Designing a minibinder against an archease domain-containing protein

This site asks a binder to cover greasy side chains while accommodating the charges among them. It lies on an archease domain-containing protein from a Candidatus Rokubacteria bacterium, where helices, strands and loops place aromatic and aliphatic groups beside carboxylates and a lysine. All structures and outcomes here are computed predictions, with no experimental confirmation.

Target sequence: MPARVRRPRVSQASDEGFRYLDVAADVGVEAWAPDLPGCFRQALRGLFSLIVPLDSVRPVETRELAAQGEPLDALLVQWLNEAIYLHDIEGFVLHDLELPEVGPARVHALLRGEAVDPTRHPRGLLVKAATFHDLALVQEPGRVTARVILDI

Starting binder, 94 residues: MLKKKYEKLLKEFKEDFNKASDELKEKFKDLIEVLDNIDDDNLEDAAEYLKDKLTTKELYKYAKENKTEITNRIYLRFKKLVQKIQLEIYIRKR

Here is the predicted structure of the unmutated complex.
């Protein structure tokens, strides 16, 4: 059986998860999983968890989130920036997502969540952008790790 | 190059910018000039200038205080333009 569910801001150390890094005035998200789709999923969960705790969000709406580009590390940044744009435009906040489809030059996922509701969702951080600063995507047998610095 | 995708987003930005108030257009007219004149020789200097305008929150602050649909769209399109330019710089440095 999988490990117990943890609080949404910090994932437990296991074969998948995410954690945060303090980088001067910004925040880094470090994500890991056994494979590339899992790592992309954890990075996205880490991003949205800074905005609103994931467990406070009702999974009542679905949104597509996609990006195209190369190389894979830049593709992750572009995908996270599409998520920030989705939040900026529609107020979308995330409950969870299924494993993304990740190819060498594209990524696609279905996100479940809702429009932010100030009466139910505690205010988190304003995330302005995912950046290329100190960007890392490392693929090892059975483990993929990513680090993305977010401009807040 | 990202010129086709950049060209479309720039056109949309300009269309919305031209619908904005005379105050906004005068205050931020230099953004258009910089965006129109980006080339291989000035890419990093232009990107730094545009990122500074985004991060000093002049346009963001204006959009927040003048809460209209058009000013919000202008801010968000500008943000997307800056992100595409930053991607181009990252790709060139690899």
């Amino acid at each position: 059986m999988p490990a117990r569910v943890r609080r949404p801001r910090v994932s437990q150390a296991s074969d998948e998860g995410f954690r945060y890094l303090d980088v001067a005035a910004d925040v880094g998200v470090e994500a890991w999983a056994p494979d590339l789709p899992g790592c992309f999923r954890q990075a996205l969960r880490g991003l949205f968890s800074l905005i609103v705790p994931l467990d406070s969000v009702r999974p009542v709406e679905t949104r597509e989130l996609a990006a195209q580009g190369e190389p894979l590390d830049a593709l992750l940044v572009q995908w996270l920036n599409e998520a920030i744009y989705l939040h900026d435009i529609e107020g979308f906040v995330l409950h969870d997502l299924e494993l993304p489809e990740v190819g060498p030059a594209r990524v696609h996922a279905l996100l479940r969540g809702e429009a932010v509701d100030p009466t139910r969702h505690p205010r988190g951080l304003l995330v302005k952008a995912a950046t290329f600063h100190d960007l890392a995507l490392v693929q090892e047998p059975g483990r993929v790790t990513a680090r993305v610095i977010l401009d807040i | 190059m990202l010129k086709k995708k950049y060209e479309k987003l720039l056109k949309e930005f300009k269309e919305d910018f031209n619908k904005a108030s005379d105050e906004l257009k005068e205050k931020f007219k230099d953004l258009i000039e910089v965006l129109d004149n980006i080339d291989d020789d000035n890419l990093e200097d232009a990107a730094e200038y545009l990122k500074d305008k985004l991060t000093t929150k002049e346009l963001y602050k204006y959009a927040k205080e003048n809460k209209t649909e058009i000013t919000n769209r202008i801010y968000l399109r500008f943000k997307k333009l800056v992100q595409k330019i930053q991607l181009e710089i990252y790709i060139r440095k690899r």

The starting binder engages mainly through its fifth helix. Each mutant is built on the working design, the best so far, and compared with it.

For p.Lys57Asp + p.Arg73Ala, the predicted binding outlook is positive. In the binder's fourth helix, Lys57 sits near the like-charged target Lys128, whereas Asp57 forms a salt bridge with it. Binder position 73 makes no lasting contact either way. Turning repulsion into attraction plausibly helps, although neither replacement is isolated. This becomes the working design.

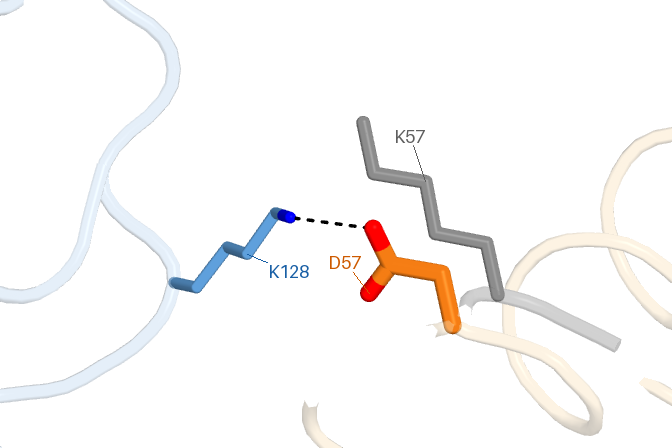
Binder p.Lys57Asp beside target Lys128, with the old side chain gray, the new one orange and target residues blue. Here and below, any dashes link polar atoms that lie close in one sampled model; the discussion ignores those that don't recur across predictions.

With p.Lys80Ser + p.Tyr90Leu, predicted target engagement is greatly reduced. In the fifth helix, binder Lys80 pairs with target Glu82, while binder Tyr90 hydrogen-bonds to target Asp73 and rests against Ala74, Phe132 and Leu135. The mutant has no reliable placement, perhaps because serine lacks the charge and leucine the ring and hydroxyl.

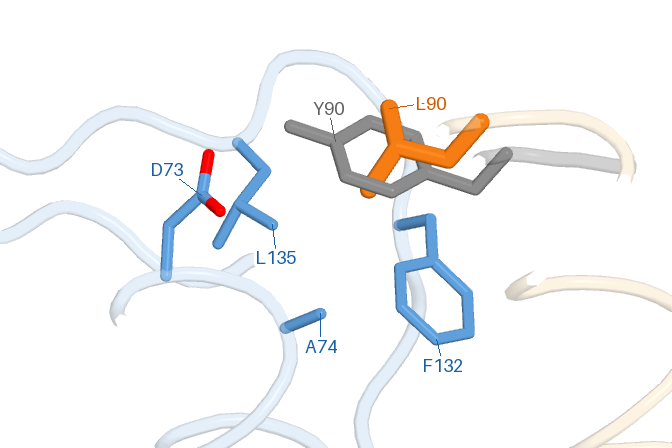
Binder p.Tyr90Leu with target Asp73, Ala74, Phe132 and Leu135.

The mutant p.Thr55Tyr + p.Lys79Phe + p.Arg94His is predicted to be affinity-reducing. Binder Tyr55 reaches target Lys128, but Phe79 trades the lysine's bonds to target Asp88 and the Lys128 backbone for packing against Asn81 and Ala129. At the binder's tip, His94 loses the arginine's salt bridge to target Asp73. The new packing seems insufficient compensation.

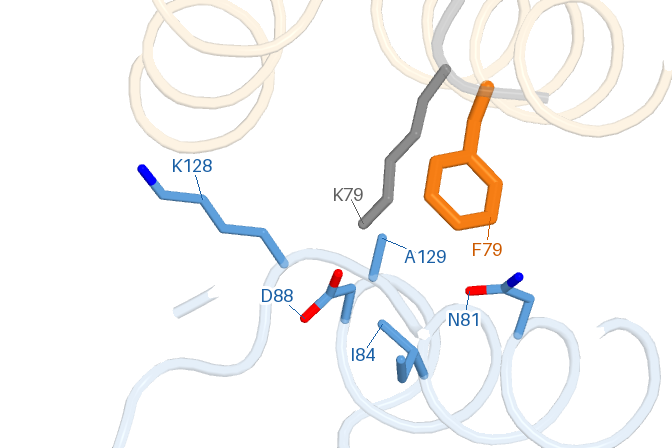
Binder p.Lys79Phe with target Asn81, Ile84, Asp88, Lys128 and Ala129.

Tighter binding is computed for p.Leu76Tyr + p.Gln86Asn. Binder Leu76 lies against target Asp88 and Ile89; Tyr76 instead packs against Glu82 and Tyr85 and hydrogen-bonds to Glu82. Binder Asn86 retains contact with target Phe132, and binder Asn72 and Tyr75 gain packing. A ring with a polar tip probably suits this mixed patch, though the credit is shared. Both replacements are carried forward.

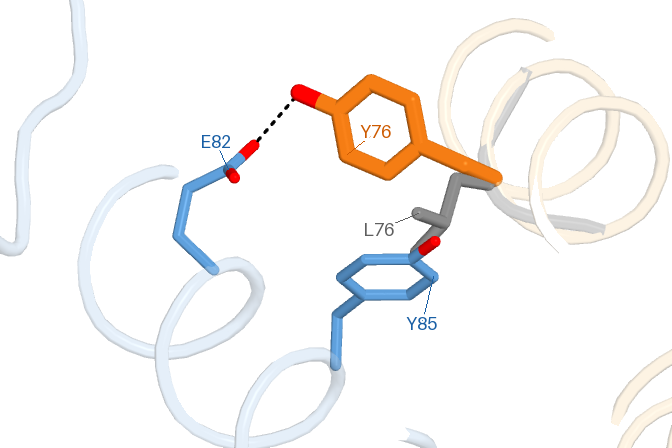
Binder p.Leu76Tyr with target Glu82 and Tyr85, the old binder laid onto the new pose.

Introduce p.Asn72Phe + p.Tyr76Met and predicted binding declines. Binder Phe72 loses the asparagine's contacts with target Tyr85 and Ile89. Met76 touches both but cannot make the tyrosine's hydrogen bond to target Glu82, and binder Tyr75 loses its bond to target Asp88. Hydrophobic contact alone appears inadequate here.

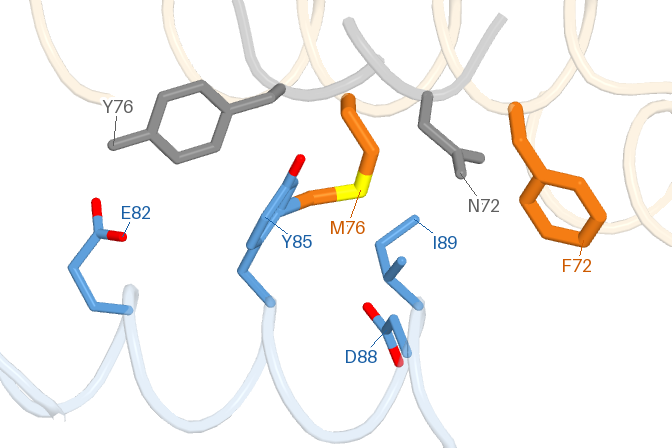
Binder p.Tyr76Met and p.Asn72Phe with target Glu82, Tyr85, Asp88 and Ile89.

For p.Leu87Lys + p.Arg94Glu, the predicted outlook is negative. Binder Lys87 keeps the leucine's contact with target Phe132 and adds hydrogen bonds to Gln78 and the Glu70 backbone. Binder Glu94, however, puts a negative charge beside target Asp73, where arginine forms a salt bridge. That repulsion may outweigh the added bonds.

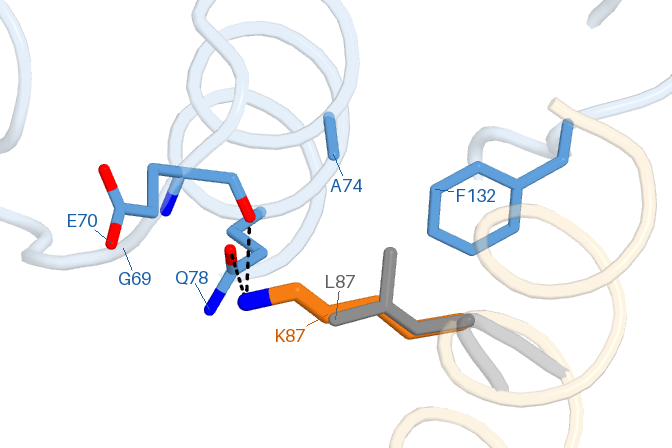
Binder p.Leu87Lys with target Gly69, Glu70, Ala74, Gln78 and Phe132.

With p.Thr55Asp + p.Asn72Tyr + p.Tyr90Lys, modelled engagement falls sharply. In the working design, binder Thr55 touches target Lys128, Asn72 touches target Ile89, and Tyr90 spans target Asp73, Phe132 and Leu135. The mutant cannot be placed with confidence. Lysine could in principle pair with aspartate, but it is probably a poor substitute for a ring.

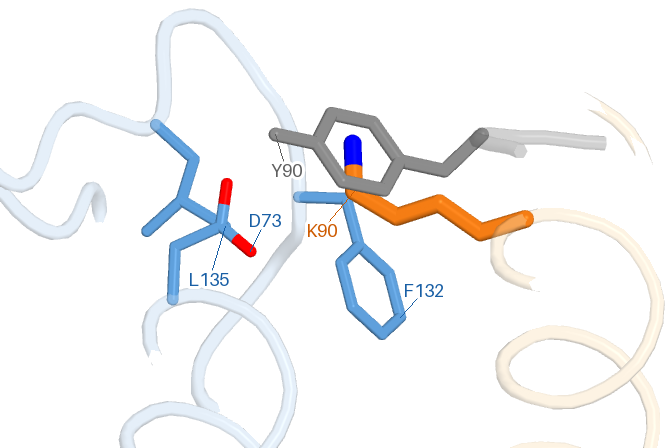
Binder p.Tyr90Lys with target Asp73, Phe132 and Leu135.

The mutant p.Lys80Tyr + p.Arg94Glu is predicted to be strongly affinity-reducing. Binder Tyr80 only grazes target Glu82, and binder Glu94 leaves target Pro71 and Asp73. The salt bridges of both original residues vanish, suggesting that these target carboxylates favor positive partners.

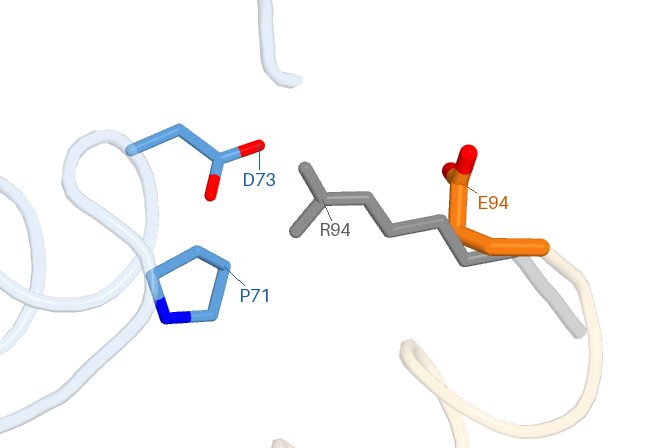
Binder p.Arg94Glu with target Pro71 and Asp73.

Tighter binding is computed for p.Lys3Ser + p.Gln83Thr + p.Lys84Glu. Binder Gln83 contacts target Asn81, whereas the compact, branched Thr83 meets target Phe132. Binder position 3 stays clear of the target, and Glu84 just brushes target Gln78. Binder Lys5 also gains a hydrogen bond to the target's Gln68 backbone. Better coverage of Phe132 may contribute, but the effects are inseparable. All three replacements enter the working design.

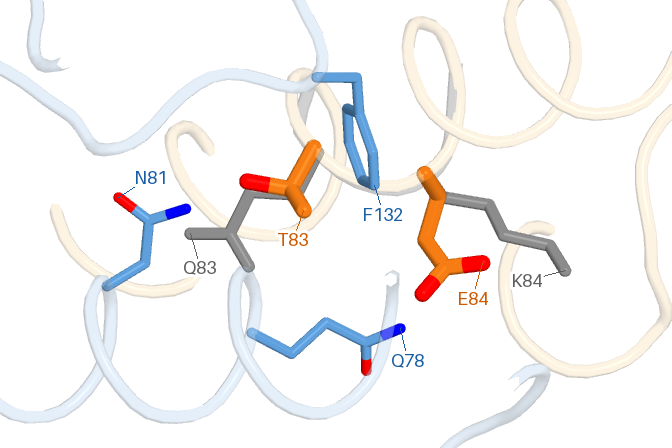
Binder p.Gln83Thr and p.Lys84Glu with target Gln78, Asn81 and Phe132.

Introduce p.Asp57Lys + p.Lys79Arg + p.Ile91Leu and predicted binding hardly shifts. Binder position 57 loses its salt bridge to target Lys128. Arg79 keeps the bond to that residue's backbone and adds contacts with target Asn81, Ile84 and Asp88, while binder Leu91 settles against target Pro71. Gains may offset the loss, or the bridge may matter little. The working design stands.

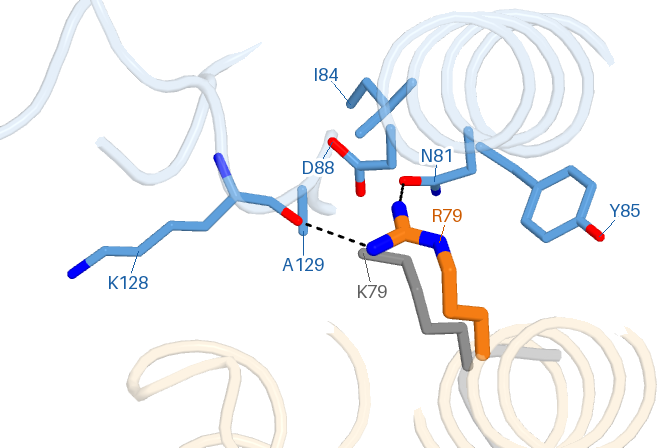
Binder p.Lys79Arg with target Asn81, Ile84, Tyr85, Asp88, Lys128 and Ala129.

For p.Glu33Asp + p.Lys79Arg, the predicted outlook is neutral. Position 33, in the binder's second helix, lies off the interface. Arg79 again adds bonds to target Asn81 and Asp88, so the contacts do not explain the lack of gain. Neither replacement is kept.

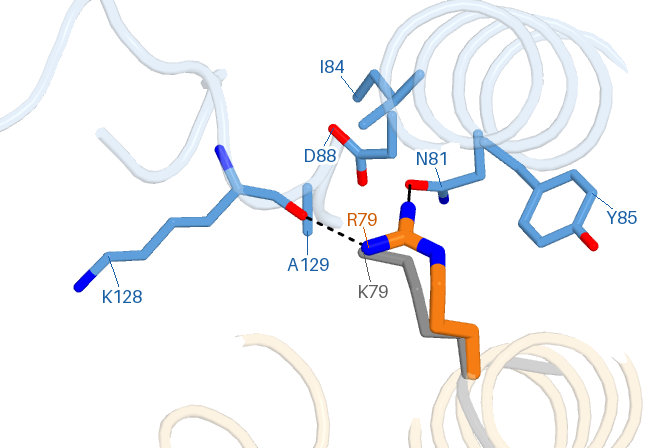
Binder p.Lys79Arg among target Asn81, Ile84, Tyr85, Asp88, Lys128 and Ala129.

With p.Lys64Phe + p.Glu84Asp + p.Leu87Arg, predicted engagement is reduced. Binder Phe64 and Asp84 lose faint contacts with target Asp88 and Gln78, respectively. Arg87 retains target Phe132 and reaches Ala74 and the Glu70 backbone, but binder Lys5 releases target Gln68. A long cation at position 87 may fit less well than leucine, though it is never tested alone.

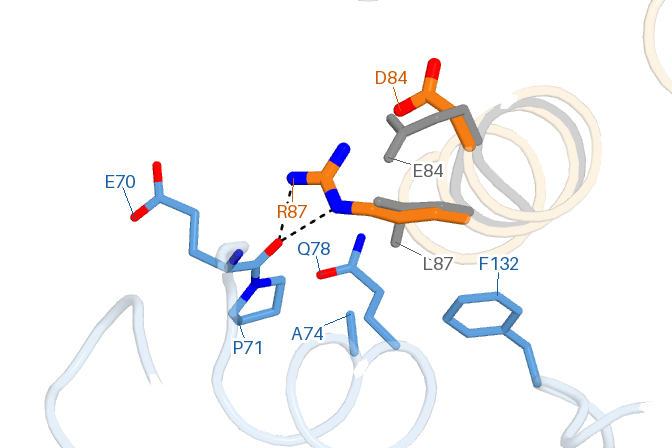
Binder p.Leu87Arg and p.Glu84Asp with target Glu70, Pro71, Ala74, Gln78 and Phe132.

The mutant p.Lys67Tyr + p.Tyr76Asp + p.Arg94Lys is predicted to be strongly affinity-reducing. Tyr67, in a binder loop, gains packing against target Ile89. Asp76 still touches target Tyr85 but loses Glu82, an unlikely partner for another carboxylate. Binder Lys94 fails to keep the bridge to target Asp73, hinting that arginine's reach and shape matter alongside its charge.

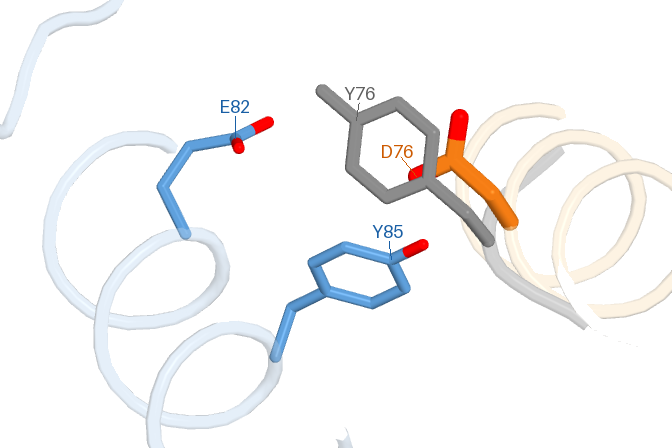
Binder p.Tyr76Asp with target Glu82 and Tyr85.

Much weaker binding is computed for p.Tyr60Asp + p.Tyr90Val. Binder Tyr60, in the fourth helix, normally covers target Asp88 and Leu126, and Tyr90 bonds to target Asp73 beside Phe132. No dependable arrangement emerges for the mutant. Aspartate may repel Asp88, while valine offers neither the reach nor the hydroxyl of tyrosine.

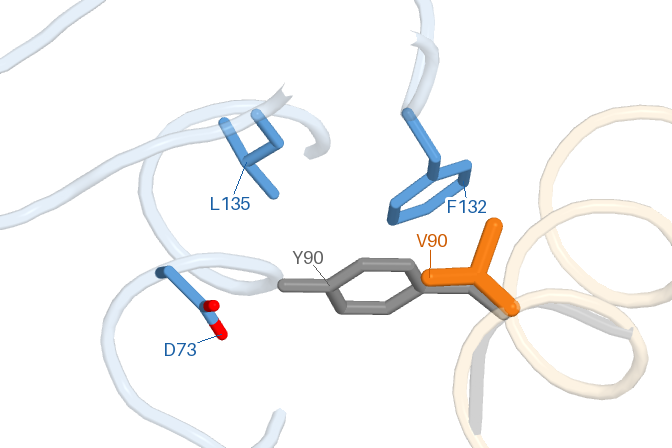
Binder p.Tyr90Val with target Asp73, Phe132 and Leu135, the mutant laid onto the earlier design's pose.

Introduce p.Asn72Asp + p.Lys79Arg and predicted binding stays about level. Binder Asp72 keeps contact with target Ile89 and adds a backbone hydrogen bond with Tyr85. Arg79, like lysine, bonds to the target's Lys128 backbone. Similar shape at 72 and conserved charge at 79 probably explain the tolerance. The working design is unchanged.

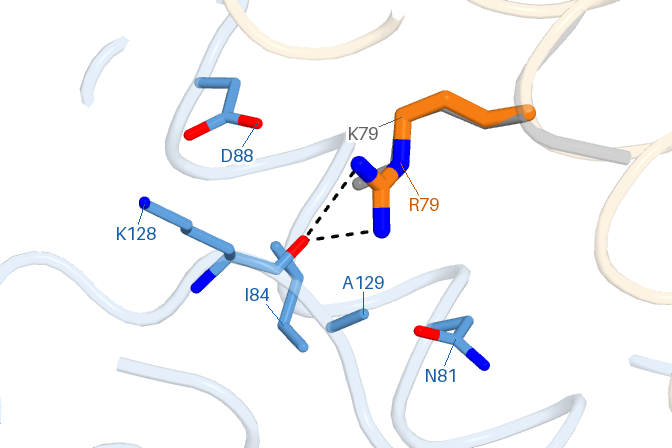
Binder p.Lys79Arg with target Asn81, Ile84, Asp88, Lys128 and Ala129.

For p.Lys79Glu + p.Lys80Tyr + p.Tyr90Phe, the predicted outlook is strongly negative. The replacements remove the binder groups that bond to the target's Lys128 backbone, Glu82 and Asp73, and the mutant's placement is uncertain. Phe90 preserves the ring, but the accompanying changes prevent any verdict on the hydroxyl alone.

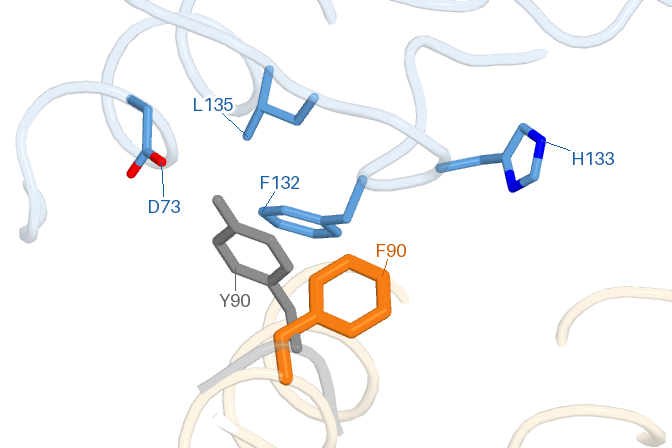
Binder p.Tyr90Phe with target Asp73, Phe132, His133 and Leu135, the mutant laid onto the earlier design's pose.

The best design overall carries p.Lys3Ser + p.Lys57Asp + p.Arg73Ala + p.Leu76Tyr + p.Gln83Thr + p.Lys84Glu + p.Gln86Asn. It is predicted to bind far better than the start, with a confidently modelled interface.

Final sequence: MLSKKYEKLLKEFKEDFNKASDELKEKFKDLIEVLDNIDDDNLEDAAEYLKDKLTTDELYKYAKENKTEITNAIYYRFKKLVTEINLEIYIRKR

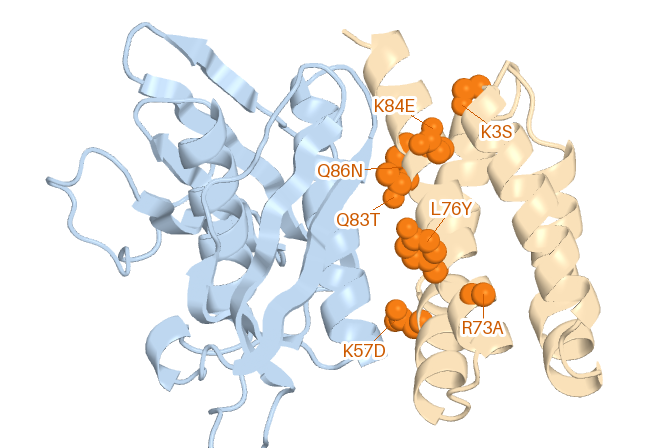
The whole final complex, with the target pale blue, the binder pale orange and side chains that differ from the start as orange spheres.

The predictions favor tyrosines where target carboxylates adjoin hydrophobic surface: binder Tyr90 at Asp73, Phe132 and Leu135, Tyr76 at Glu82 and Tyr85, and Tyr75 and Tyr60 around Asp88. They favor positive side chains alongside, with binder Lys80 facing target Glu82, Arg94 facing target Asp73, and lysine or arginine at 79 bonding to the target's Lys128 backbone. Binder Thr83, Asn86 and Leu87 give uncharged coverage of target Phe132, and asparagine or aspartate at 72 fits beside target Ile89. Binder Asp57 complements target Lys128 but appears dispensable.

Since every mutant combines replacements, the warnings are inferences too. The predictions argue against replacing binder Tyr90 or Lys80, whose loss always accompanies a large decline, and against acids at binder positions 60, 76, 79 and 94. They also discourage large rings at 72 and long cations at 87, even where those cations add hydrogen bonds.